A nanobody against GTP cyclohydrolase 1 feedback regulatory protein

The surface covered by this nanobody consisted mainly of two helices and an adjoining loop on the GTP cyclohydrolase 1 feedback regulatory protein of Xenopus tropicalis. All structures and outcomes described here were computed from models of the interface, and none was measured.

The target sequence: MPYVLISTQIRMETGPTIVGDEFSDTQLMAQLEADKRTVLGNNFSEYCVNEPPRVTLNKLEKLGYRVVSMTGVGQTLVWCLHKE

The starting nanobody: QVQLVETGGGLVQPGGSLRLSCAASGFTDDLYVMGWARQVPGKGLEWVSRINGFDEPYYQDSVKGRFTISRDNAKSTVYLQMNSLKPEDTAVYYCAKLDYTEYSTEWLWGQGTQVTVSS

Residues are numbered sequentially along each chain, without an antibody numbering scheme. At the start, the binder's CDR3 lay along the first helix, with Leu98 against target Ala30 and Tyr100 against target Gln27 and Gln31. On the second helix, target Lys59, Lys62 and Leu63 supported Phe54 of CDR2, while Leu63 also met Leu31 of CDR1. Glu33, in the target's loop, formed a salt bridge with binder Arg50 and a hydrogen bond with binder Asn52. Each round mutated the working design, meaning the best one so far.

Round 1 combined N52D and E56T in CDR2, and computed binding went down. Asn52 had bonded to target Glu33, and binder Glu56 had paired with target Lys59, despite lying near the like-charged target Glu51. The mutant could not be placed reliably, but an aspartate would plausibly repel Glu33, and threonine cannot form a salt bridge. The starting design was retained.

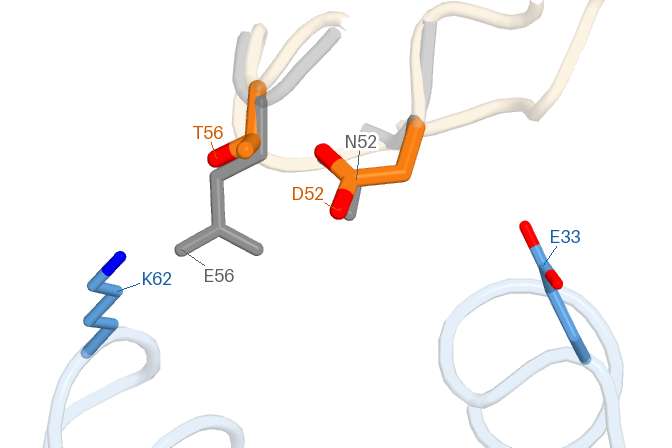
N52D and E56T near target Glu33 and Lys62, with the old binder laid onto the new pose, old side chains gray, new ones orange and target residues blue. These views use one predicted model apiece and draw its polar contacts as dashes; only those that persist from model to model count as bonds in the text.

Round 2 introduced V33T in CDR1 and S104G in CDR3, and computed binding went up sharply. Val33 had only grazed target Ala30 and Glu33. Threonine is similar in size but carries a hydroxyl, and it both packed against Glu33 and hydrogen-bonded to it. Gly104 brushed target Thr26 and Tyr47, whereas the serine had made no lasting contact. The binder also shifted, losing the Arg50 salt bridge while bringing Leu98 onto target Glu33 and Tyr100 onto target Thr26 and Ala30. Either mutation could have contributed, and both entered the working design.

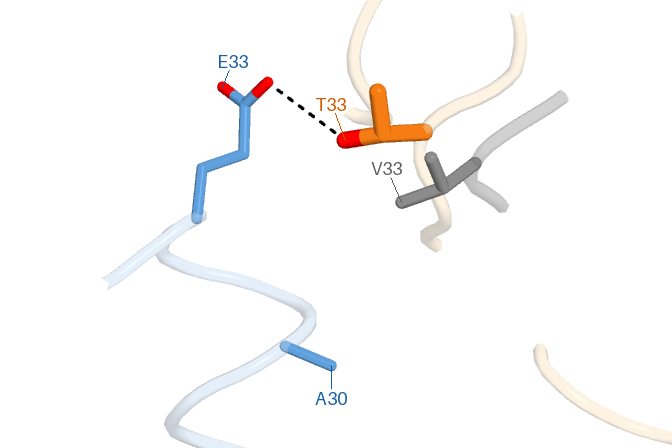
V33T beside target Ala30 and Glu33.

In round 3, T33H and N52Y sent computed binding far down. Both original residues had hydrogen-bonded to target Glu33. No trustworthy arrangement emerged for the mutant, so it is only an inference that two rings crowded a space suited to small polar groups. Neither mutation was kept.

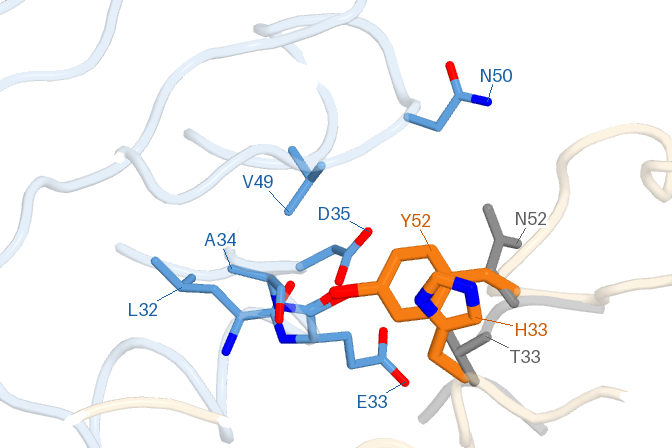
T33H and N52Y near target Leu32, Glu33, Ala34, Asp35, Val49 and Asn50, with the old binder laid onto the new pose.

Round 4 tried Y100Q alone. Computed binding dropped steeply, and the tyrosine stayed. It had rested across target Thr26, Gln27 and Ala30, whereas the glutamine variant had no well-defined position on the target. A flexible amide probably could not replace the broad, rigid surface that the ring offered the first helix.

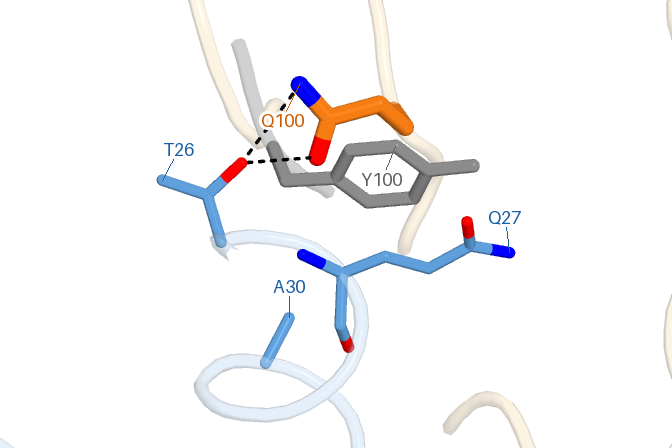
Y100Q beside target Thr26, Gln27 and Ala30.

With T33V and E102R in round 5, computed binding went down, and the pair was discarded. Valine still packed against target Glu33 but lacked threonine's hydrogen bond. Binder position 102 only skimmed target Thr26 with either charge. Among other changes, binder Glu56 switched its salt bridge from target Lys59 to Lys62, and binder Leu31 and Leu98 lost packing. The missing hydrogen bond was a likely cause, though this round did not isolate it.

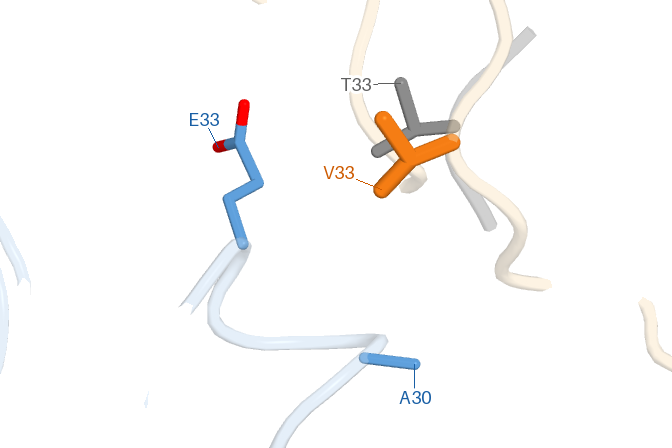
T33V beside target Ala30 and Glu33.

Round 6 paired F54L with Y100T and brought a large fall in computed binding. Phe54 had covered target Lys59, Lys62 and Leu63, a reasonable seat for a ring because lysine has a long hydrocarbon stem. Tyr100 had covered the other helix. With both rings gone, the binder's placement was uncertain. Since replacing Tyr100 alone had already been costly, the share due to F54L remained unknown. The working design was unchanged.

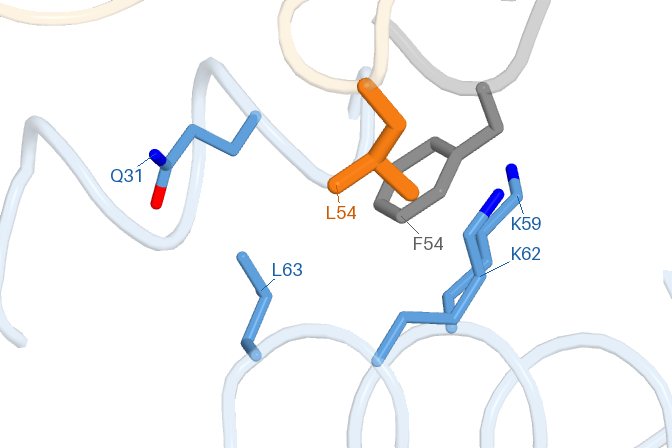
F54L among target Gln31, Lys59, Lys62 and Leu63.

Round 7 made L31Y and T101D, and computed binding went up slightly. Leu31 had packed against target Leu63. The longer tyrosine kept that contact, reached target Gln31 on the first helix, and hydrogen-bonded to the backbone of target Lys62. Binder position 101 made a backbone hydrogen bond to target Thr26 both before and after, so the visible gains lay with the tyrosine. Both mutations were carried forward.

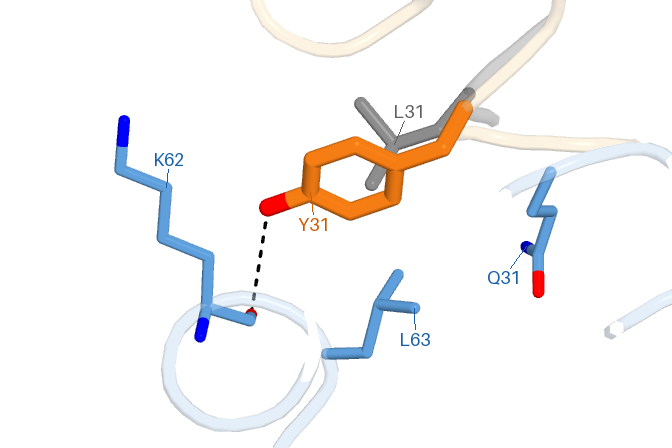
L31Y beside target Gln31, Lys62 and Leu63.

Round 8 applied the reversal Y31L while keeping Asp101, and computed binding declined. Leucine touched target Gln31 but lost the packing against Leu63 and the bond to Lys62. This single change showed that Tyr31 itself helped, probably because its ring could span both helices, and it stayed in the working design.

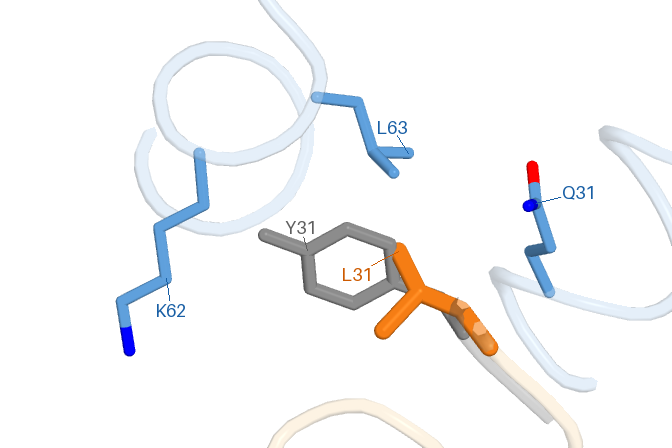
Y31L beside target Gln31, Lys62 and Leu63.

N52H and Y100H followed in round 9, and computed binding went down a long way. Asn52 had bonded to target Glu33 and Tyr100 had lain on the first helix, but the mutant's model was too uncertain to assign new contacts. Histidine may have been too bulky at one site, or too small and polar at the other. Both mutations were dropped.

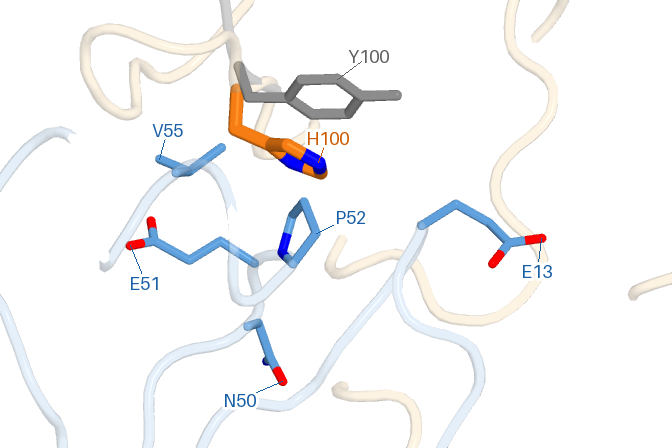
Y100H with target Glu13, Asn50, Glu51, Pro52 and Val55, the old binder laid onto the new pose.

Round 10 combined Y31L and T33V. Computed binding fell heavily, leaving the working design as it was. Leu31 packed only against target Lys62, giving up the tyrosine's reach across both helices, and Val33 made just glancing contact with target Ala30 and Glu33. The binder shifted and regained the Arg50 salt bridge, but its Leu98 left target Glu33 and its Tyr100 left target Thr26. The loss exceeded that from Y31L alone, which supported a separate contribution from Thr33.

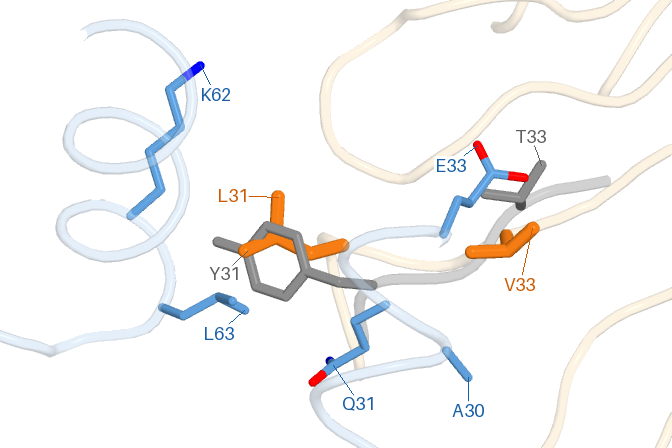
Y31L and T33V with target Ala30, Gln31, Glu33, Lys62 and Leu63.

In round 11, T33V and D101T lowered computed binding and were set aside. Valine again lay against target Glu33 without a hydrogen bond, and position 101 lost its backbone bond to target Thr26. Threonine had made that bond in an earlier design, so its loss may have reflected loop movement more than a need for aspartate. The salt bridge from binder Arg50 returned here too, without making up the difference.

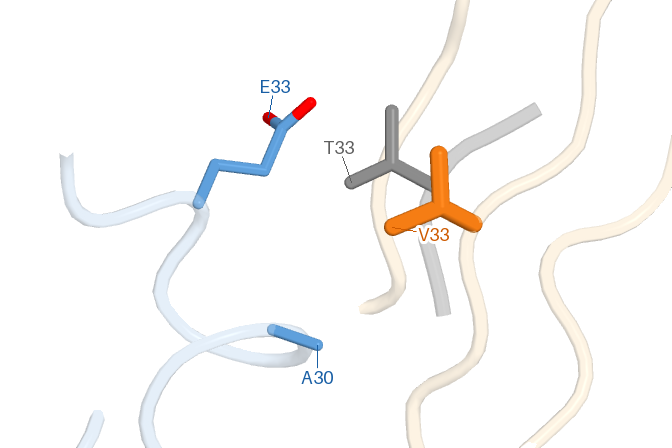
T33V next to target Ala30 and Glu33.

Round 12 tested Y103W in CDR3, and computed binding held about level. Either residue made a backbone hydrogen bond to target Lys36, consistent with the choice of ring mattering little. Binder Tyr31 lost its bond to the backbone of target Lys62 at no clear cost. The working design kept Tyr103.

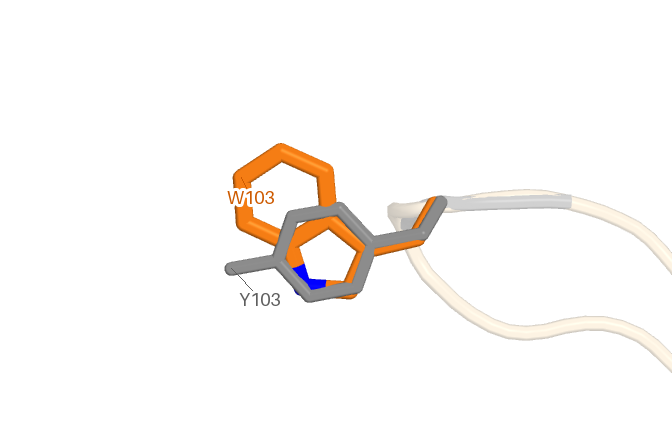
Y103W, with no target residue close enough to be drawn.

Round 13 made E106Y, also in CDR3, and computed binding edged up. Neither glutamate nor tyrosine touched the target consistently, and binder Tyr31 again lost its hydrogen bond, so the contacts did not explain the gain. Tyr106 joined the working design.

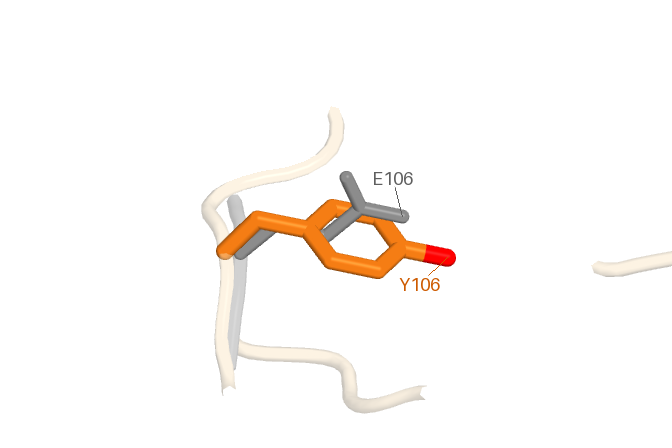
E106Y, with no target residue near enough to appear.

Round 14 brought T33H and E102S, and computed binding went down sharply. Like threonine, histidine packed against target Glu33 and hydrogen-bonded to it, while Ser102 grazed target Thr26 as the glutamate had. Binder Leu98 lost its packing against Glu33, although binder Tyr31 gained contacts with target Lys62. These changes did not readily explain so large a fall. The bigger ring may have disturbed the fit around Glu33, but E102S could not be excluded. Neither was kept.

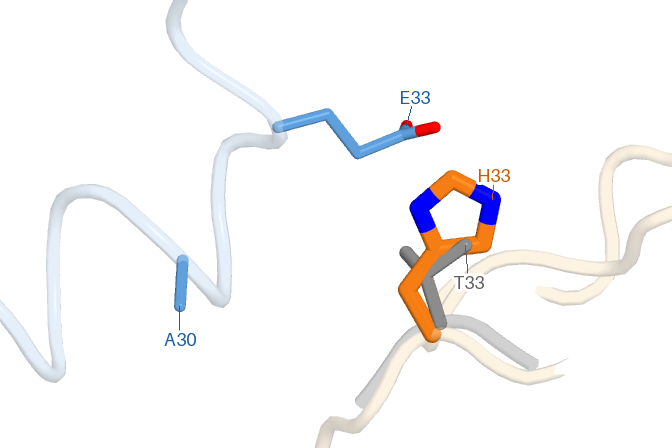
T33H beside target Ala30 and Glu33.

The best design overall came from round 13 and carried L31Y, V33T, T101D, S104G and E106Y. Its computed binding was far above that of the starting nanobody, and its interface was predicted with moderate confidence.

The final sequence: QVQLVETGGGLVQPGGSLRLSCAASGFTDDYYTMGWARQVPGKGLEWVSRINGFDEPYYQDSVKGRFTISRDNAKSTVYLQMNSLKPEDTAVYYCAKLDYDEYGTYWLWGQGTQVTVSS

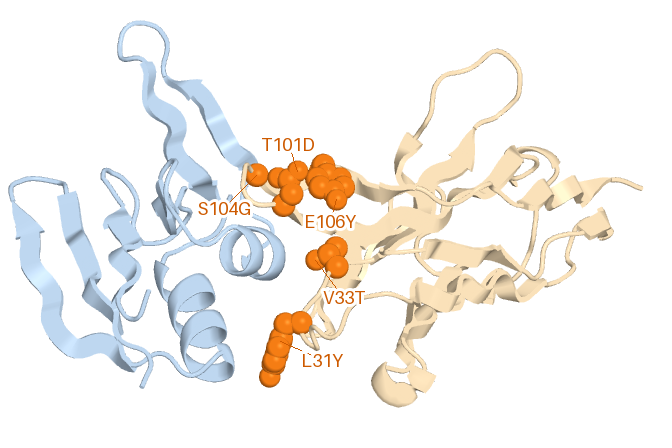
The whole final complex, with the target pale blue, the binder pale orange and side chains that differ from the start as orange spheres.

Taken together, the predictions favored a binder that laid aromatic rings on both helices and met target Glu33 with small, neutral hydrogen-bond donors. Among the binder's rings, Tyr100 on the first helix and Tyr31 spanning both had support from single mutations, while Phe54 covered the second helix but was never changed alone. Binder Thr33 and Asn52 supplied the donors, with Leu98 packed alongside, and Glu56 paired with target Lys59. The predictions disfavored smaller replacements for either tyrosine, as well as variants with valine or histidine at binder position 33, or an acid or a ring at position 52, although the changes at those two sites always came with a second mutation. Around target Glu33, they favored a close polar fit over designs that kept the salt bridge from binder Arg50.